Student: The target is an HTH arsR-type domain-containing protein from Acetobacteraceae: MSTLTPESARTLSEFLKVYTQPQRLLILDTLLRGERAVSDIESQTGVTQPTLSQQLATLRRAGVIVARRKSRAIFYALASDAETRRVRLLLGVANDASLPADAGSPYLCTASSPRRESGASFARVHPLL

The starting nanobody, numbered sequentially, is: QVQLQESGGGLEQPGGSLRLSCATSGVTSNINVIGWYRQAPGKQRELVATFYIKFGPLYADFVEGRFTISRDNAKNTVYLQMNGLRPEDTAVYYCHALADDEDDPISEHYWGQGTQVTVSS

A model of the two together, with the target as the first chain:
């Protein structure tokens, strides 16, 4: 990743803001455990209507979550494995145990392949794989 | 309804370049994400590059700066400029879009037919 420019920093900031609003973080945490009906999201997060619908729409339009109709209900899920990995990283960012064990890792908590159960260094992790 | 049509694949030598195109048509105003996946024989489909309509591009690590995704809104076309091609880039490349229904909170994944990229060894 090259050095940020003022323009790319602004873009990254807007990208991160999609995830980091408190009610959206609660919603995303629920979805890490799998696809959920709207009523389950409401009960598990405490975010009530109409705010829940507004937050879900924001996440959906940003491409972070997807909605499916199943019978009479709408279910939400994270849009991809890559989004799931990104959300997991973001939710753990303040938790020291979620950071790479290597002090001074040169990249944003992404790991490379191949990863084996070695006690060597933590490599880069690809966020979308 | 979104339709995606890829073009620009072909045979290239290592170190060569190709530009893939994905023409979009139908109700394109509801596209939230558009990008490229690839699938090599015997492997799972994997993301190459994603263009978030609101935020711009994101790339898989294996791209290593060699590919650039861009968008021409006037032509409703997304491009993948592929430079420094390697034999391991050989795959069918698929255009992908994530779009909402017009009046419904339902999301749909749309896929093109694919275009073959072959990089000889």
């Amino acid at each position: 990743m090259s050095t940020l420019t003022p323009e790319s920093a602004r873009t990254l900031s807007e990208f991160l803001k999609v995830y980091t609003q408190p009610q959206r973080l609660l919603i995303l945490d629920t979805l890490l455990r799998g696809e959920r009906a709207v009523s389950d999201i409401e009960s598990q997060t405490g975010v009530t209507q109409p705010t829940l619908s507004q937050q879900l729409a924001t996440l959906r339009r940003a491409g972070v979550i997807v909605a499916r109709r199943k019978s009479r209900a709408i279910f939400y899920a994270l849009a991809s494995d890559a989004e799931t990995r990104r959300v997991r990283l973001l939710l753990g960012v303040a938790n020291d145990a979620s950071l790479p064990a290597d002090a001074g890792s040169p990249y944003l908590c992404t790991a490379s392949s191949p990863r084996r159960e070695s006690g060597a260094s933590f490599a880069r992790v690809h966020p979308l794989l | 309804q979104v339709q995606l049509q890829e073009s620009g694949g072909g045979l290239e030598q290592p170190g060569g370049s190709l530009r893939l195109s994905c023409a979009t048509s139908g109700v394109t105003s509801n596209i939230n994400v558009i990008g490229w996946y690839r699938q090599a024989p015997g492997k799972q489909r994997e993301l190459v590059a994603t263009f978030y309509i609101k935020f711009g591009p994101l790339y898989a690590d294996f791209v290593e700066g060699r590919f650039t995704i861009s968008r021409d809104n006037a032509k409703n076309t997304v491009y993948l400029q592929m430079n420094g091609l390697r034999p391991e880039d050989t795959a069918v490349y698929y255009c992908h879009a994530l779009a909402d229904d017009e009046d419904d909170p339902i999301s749909e994944h749309y896929w093109g037919q694919g275009t073959q990229v072959t990089v000889s060894s």

Tutor: All structures and outcomes here are computed predictions, and none is confirmed by experiment.

Student: What comes of changing the binder's asparagine 32 to leucine in CDR1 and serine 107 to threonine in CDR3?

Tutor: The mutant scores level with the start, which remains the working design. Leu32 still touches target Arg61 but loses a hydrogen bond to the Arg60 backbone. Thr107 preserves serine's bonds to target Ala67.

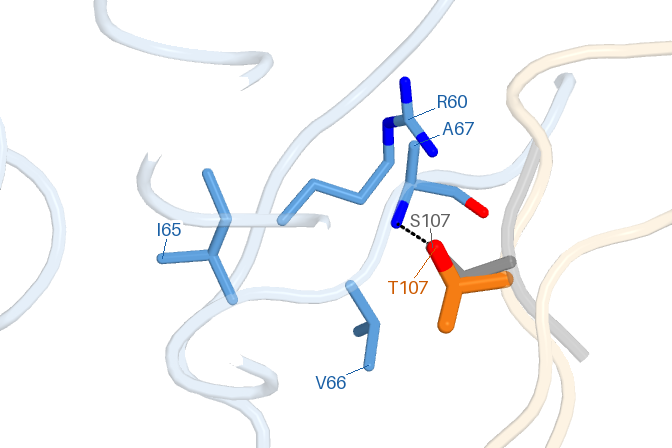
Serine 107 (gray) to threonine (orange), with target Arg60, Val66 and Ala67 in blue. Dashes in these pictures mark polar contacts in a single prediction; some don't hold up in repeat predictions, and the text doesn't count them.

Student: What about asparagine 32 to threonine, leucine 58 to tyrosine in CDR2 and leucine 98 to arginine in CDR3?

Tutor: The calculation strongly disfavors them and finds no reliable binding arrangement. Leu98 lies against target Gly63 and Val66, where a charge may fit poorly, but any of the three replacements could be responsible.

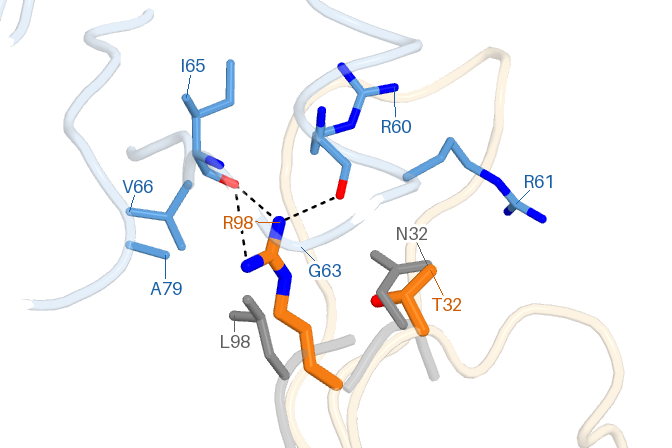
Leucine 98 to arginine and asparagine 32 to threonine, with target Arg60, Arg61, Gly63 and Val66.

Student: And valine 33 to histidine, in CDR1?

Tutor: Predicted binding hardly changes. Histidine adds a hydrogen bond to the backbone of target Gly63, but the binder shifts and its Tyr52 leaves target Phe15, perhaps cancelling the gain.

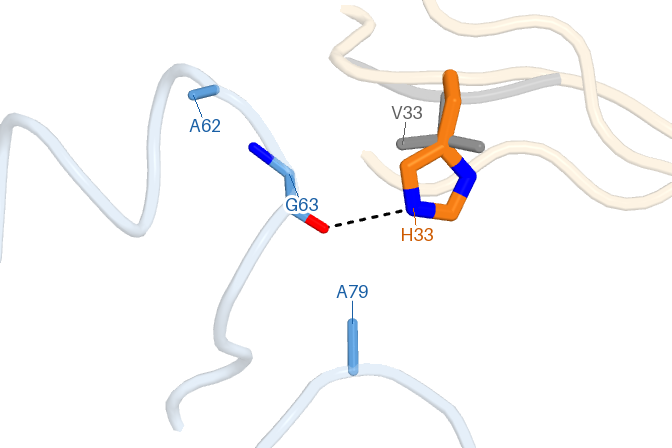
Valine 33 to histidine, beside target Ala62 and Gly63.

Student: How do phenylalanine 55 to tyrosine in CDR2 and proline 105 to isoleucine in CDR3 fare?

Tutor: This mutant is predicted to bind far better and becomes the working design. Tyr55 keeps the ring's contacts with target Glu14, Phe15, Val18 and Ala62, while Ile105, like proline, only grazes the target. Binder Asp104, however, trades its salt bridge with target Arg69 for bridges to Arg60 and Arg61, plus a backbone hydrogen bond to Arg60. Removing proline may let the loop rearrange, though neither replacement is tested alone.

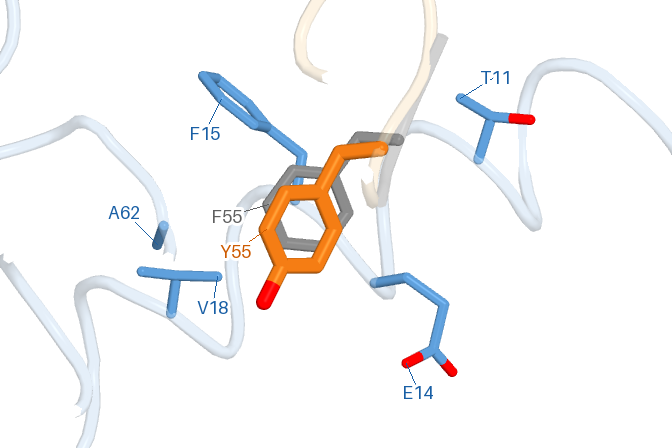
Phenylalanine 55 to tyrosine, with target Glu14, Phe15, Val18 and Ala62.

Student: What does leucine 58 to isoleucine do?

Tutor: It scores about the same, so leucine stays. Both of these similar hydrophobic side chains rest on target Phe15.

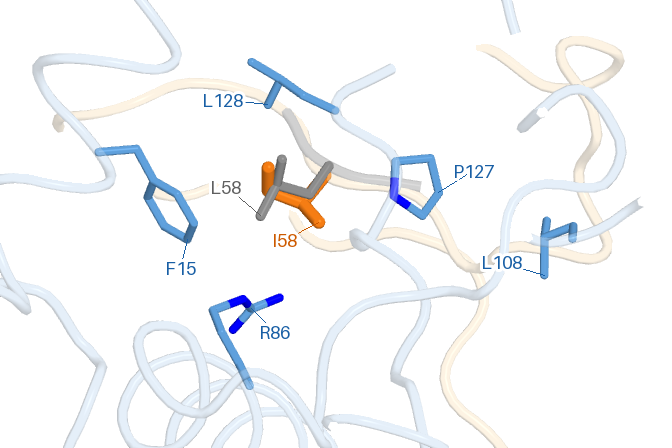
Leucine 58 to isoleucine, near target Phe15 and Arg86.

Student: And isoleucine 106 to leucine, in CDR3?

Tutor: That is predicted to stabilize the complex and is carried forward. Either side chain contacts target Ala67, Arg68, Arg69 and Ile74, but the backbone of binder Ile105 now hydrogen-bonds to target Arg60. Leucine's different branching may help the loop settle.

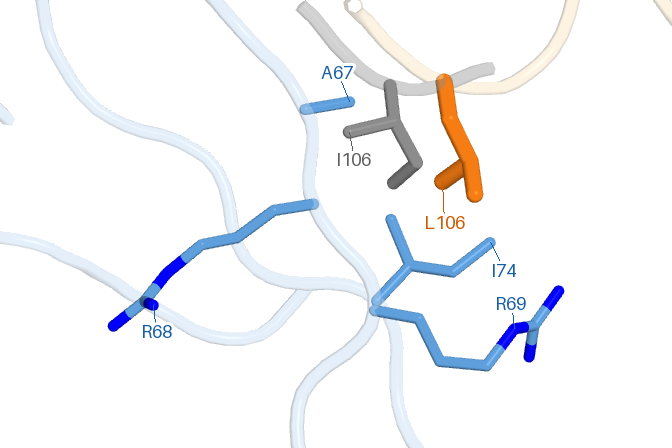
Isoleucine 106 to leucine, with target Ala67, Arg68, Arg69 and Ile74.

Student: Suppose we combine asparagine 32 to glutamate, tyrosine 55 to isoleucine and leucine 106 to aspartate?

Tutor: The mutant scores far below the working design and cannot be placed confidently on the target. It removes an aromatic ring from one contact patch and puts charges at two others, so the cause is unresolved.

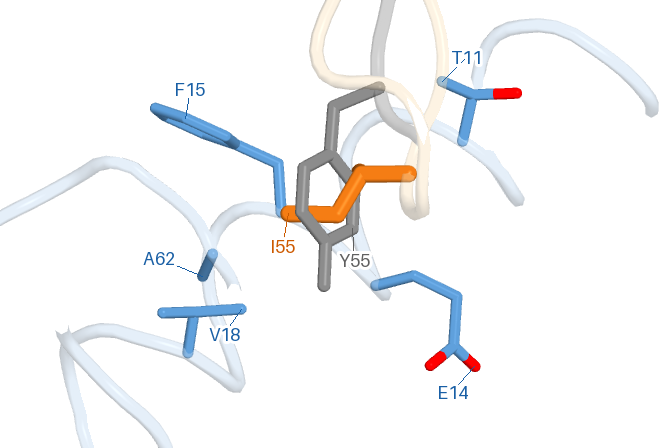
Tyrosine 55 to isoleucine, with target Glu14, Phe15, Val18 and Ala62.

Student: What about aspartate 100 to tryptophan with isoleucine 105 to phenylalanine, both in CDR3?

Tutor: Together they are predicted to destabilize the complex greatly. The rings lean on target Arg61 and Arg60, respectively, but binder Asp100's salt bridge to Arg60 disappears, as do Asp104's bridges and the backbone bonds from positions 104 and 105. Packing seems a poor substitute for that polar network.

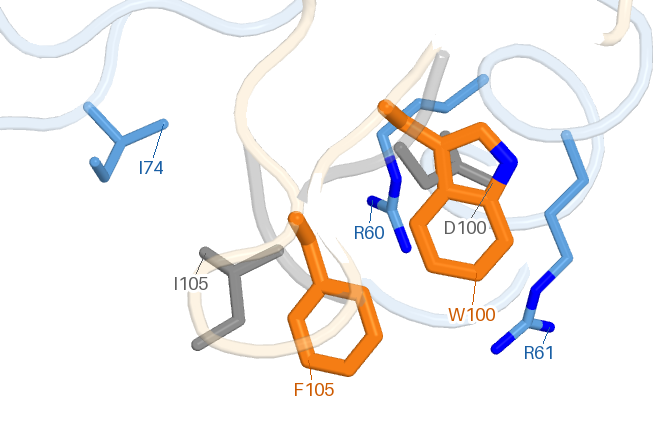
Aspartate 100 to tryptophan and isoleucine 105 to phenylalanine, with target Arg60, Arg61 and Ile74.

Student: How does serine 107 to threonine do alone?

Tutor: It is predicted to bind worse. The hydrogen bonds to target Ala67 survive, but packing against that residue goes. Binder Leu98 also loses target Gly63, and Ile105 its bond to target Arg60, suggesting that the added methyl nudges the loop here.

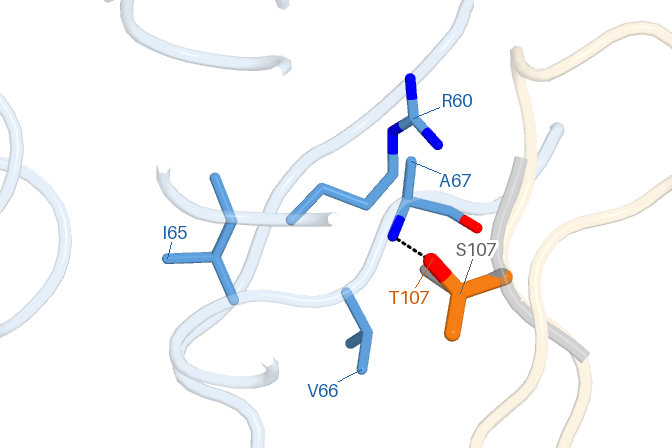
Serine 107 to threonine, beside target Arg60, Val66 and Ala67.

Student: And lysine 54 to arginine, in CDR2?

Tutor: The calculation is essentially indifferent, so lysine stays. Neither residue makes a lasting contact with the target.

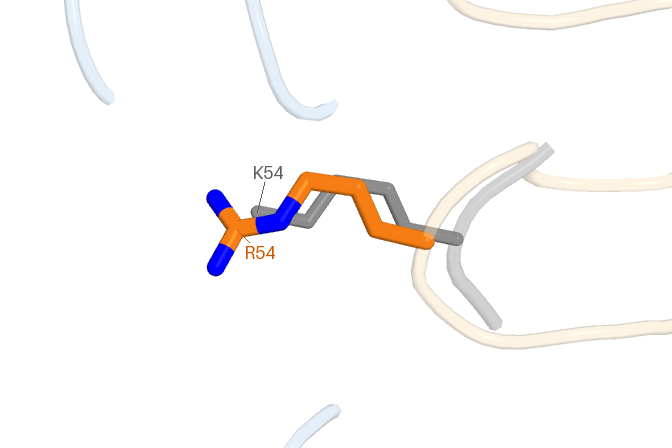
Lysine 54 to arginine, with no target residue close enough to draw.

Student: What happens with isoleucine 105 to glutamate?

Tutor: It scores on a par with the working design and is not kept. Glutamate forms a salt bridge with target Arg69 and touches Ile74, but gives up the backbone bond to Arg60, apparently an even trade.

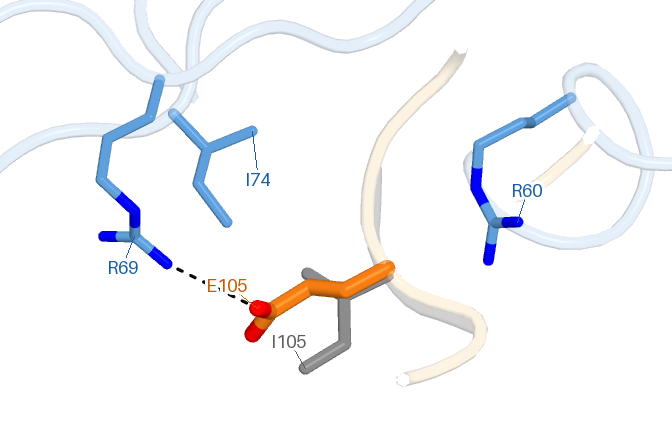
Isoleucine 105 to glutamate, with target Arg60, Arg69 and Ile74.

Student: What about leucine 98 to phenylalanine?

Tutor: Predicted binding is far worse, with no dependable placement of the binder. The space leucine occupies against target Gly63 and Val66 may be too tight for a rigid ring.

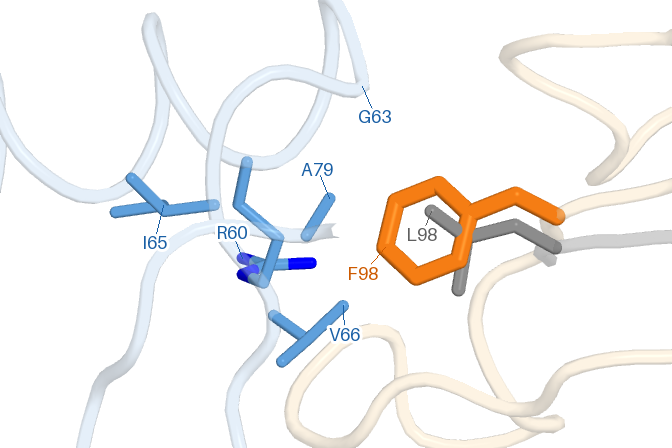
Leucine 98 to phenylalanine, near target Gly63 and Val66.

Student: And leucine 98 to aspartate?

Tutor: This is also heavily disfavored by the calculation. Aspartate loses target Gly63 and scarcely reaches Val66. The binder shifts, bringing its Tyr52 and His109 onto those residues, while its Asn32 loses the bond to target Arg60. A short, charged side chain probably suits this nonpolar patch poorly.

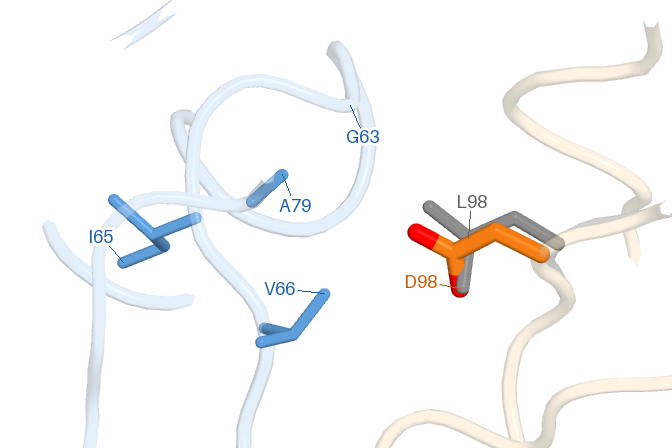
Leucine 98 to aspartate, near target Gly63 and Val66.

Student: How about asparagine 32 to leucine, valine 33 to leucine and serine 107 to threonine?

Tutor: The mutant scores below the working design. Leu33 still meets target Gly63, but Leu32 lacks the hydrogen bond to target Arg60, and Thr107 loses packing against target Ala67. Either loss could contribute.

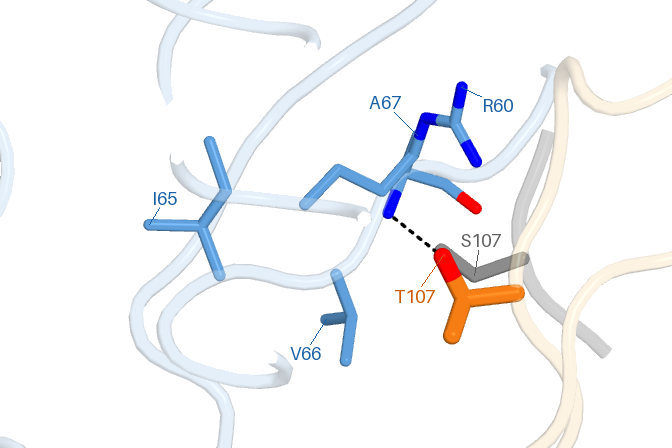
Serine 107 to threonine, with target Ile65, Val66 and Ala67.

Student: What does aspartate 100 to tyrosine do?

Tutor: It is predicted to destabilize the complex. The salt bridge with target Arg60 gives way to a glancing contact, and a new hydrogen bond from binder Asn32 to target Arg61's backbone apparently cannot compensate. The negative charge seems to matter.

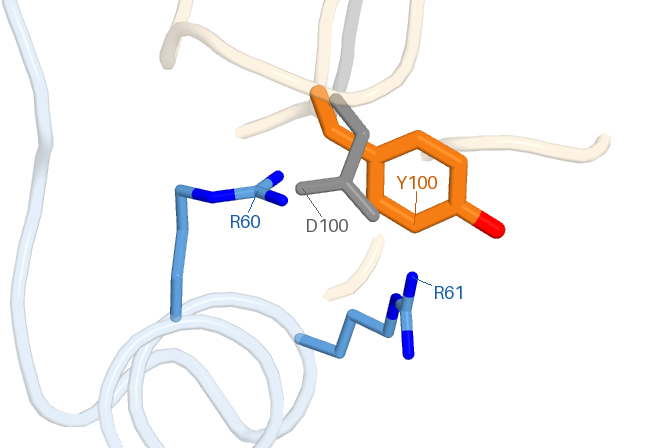
Aspartate 100 to tyrosine, beside target Arg60 and Arg61.

Student: And valine 33 to threonine, serine 107 to threonine and, in CDR3, histidine 109 to phenylalanine?

Tutor: This mutant scores above the working design and replaces it. Where histidine only brushes target Val66, Phe109 packs against Val66 and Arg68. Thr107 retains serine's contacts, and Thr33 loosens from target Gly63. Binder Leu58 moves from target Phe15 to Arg86, and binder Leu98 loses target Gly63. The more hydrophobic ring is a plausible contributor, but no mutant isolates it.

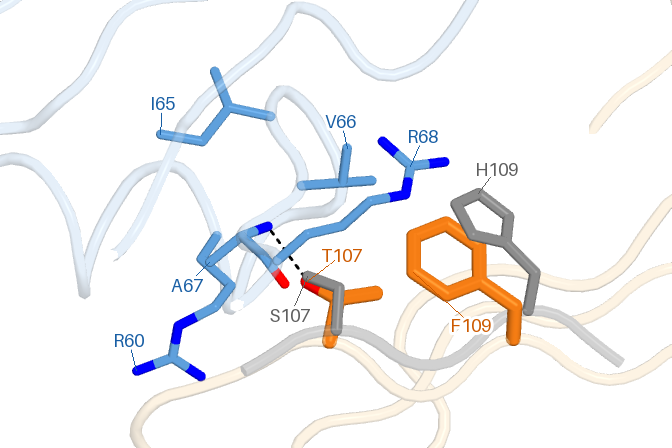
Serine 107 to threonine and histidine 109 to phenylalanine, with target Val66, Ala67 and Arg68.

Student: What about glycine 56 to leucine, in CDR2?

Tutor: It is predicted to bind worse. Leucine reaches target Thr11 and Leu12, whereas glycine has no steady partner, so the contacts do not explain the result.

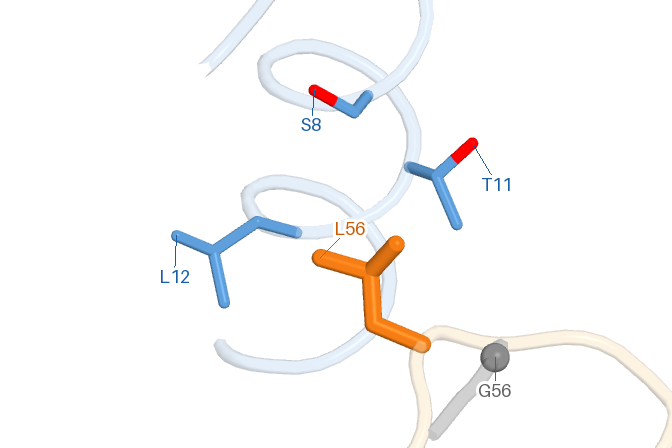
Glycine 56 to leucine, near target Ser8, Thr11 and Leu12.

Student: And asparagine 32 to glutamine with phenylalanine 109 to glutamate?

Tutor: The calculation disfavors the pair. Gln32 keeps target Arg61 but loses the bond to Arg60's backbone, while Glu109 leaves target Val66 and only skims Arg68. The binder shifts, and both losses may play a part.

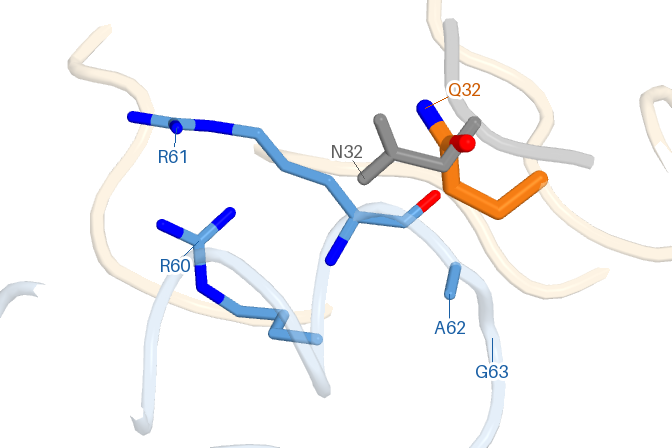
Asparagine 32 to glutamine, with target Arg60 and Arg61.

Student: Which design comes out best overall?

Tutor: The one combining valine 33 to threonine, phenylalanine 55 to tyrosine, proline 105 to isoleucine, isoleucine 106 to leucine, serine 107 to threonine and histidine 109 to phenylalanine. It is predicted to bind far better than the start, with a confidently modelled interface.

Its sequence is: QVQLQESGGGLEQPGGSLRLSCATSGVTSNINTIGWYRQAPGKQRELVATFYIKYGPLYADFVEGRFTISRDNAKNTVYLQMNGLRPEDTAVYYCHALADDEDDILTEFYWGQGTQVTVSS

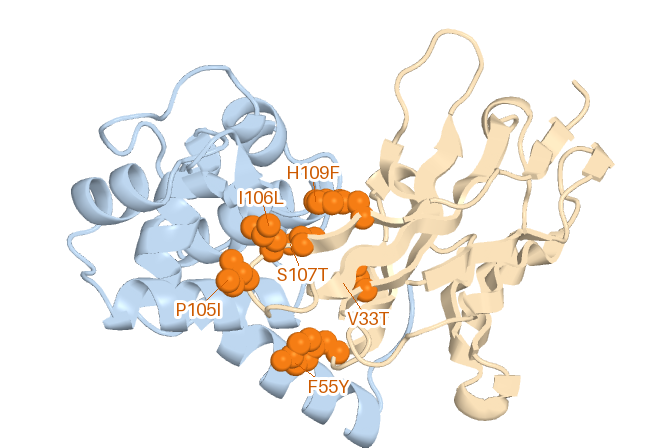
The final complex, with the target pale blue, the binder pale orange and side chains that differ from the start as orange spheres.

Student: So what does this target want from a binder?

Tutor: The predictions favor acidic residues at binder positions 100 and 104, facing target Arg60 and Arg61, with Asn32 bonding to Arg60's backbone. Position 105 accepts isoleucine or glutamate. Along the target strand from Val66 to Arg69, they favor hydrophobic packing by binder Leu98, Leu106 and probably Phe109. Position 107 hydrogen-bonds to target Ala67, with serine or threonine depending on context. In CDR2, aromatic Tyr52 and Tyr55 cover target Phe15 and its surroundings.

They argue against a charge or ring at binder position 98, aromatics at 100 and leucine at 56. An added contact counts for little when it costs the salt bridges to the target's arginines.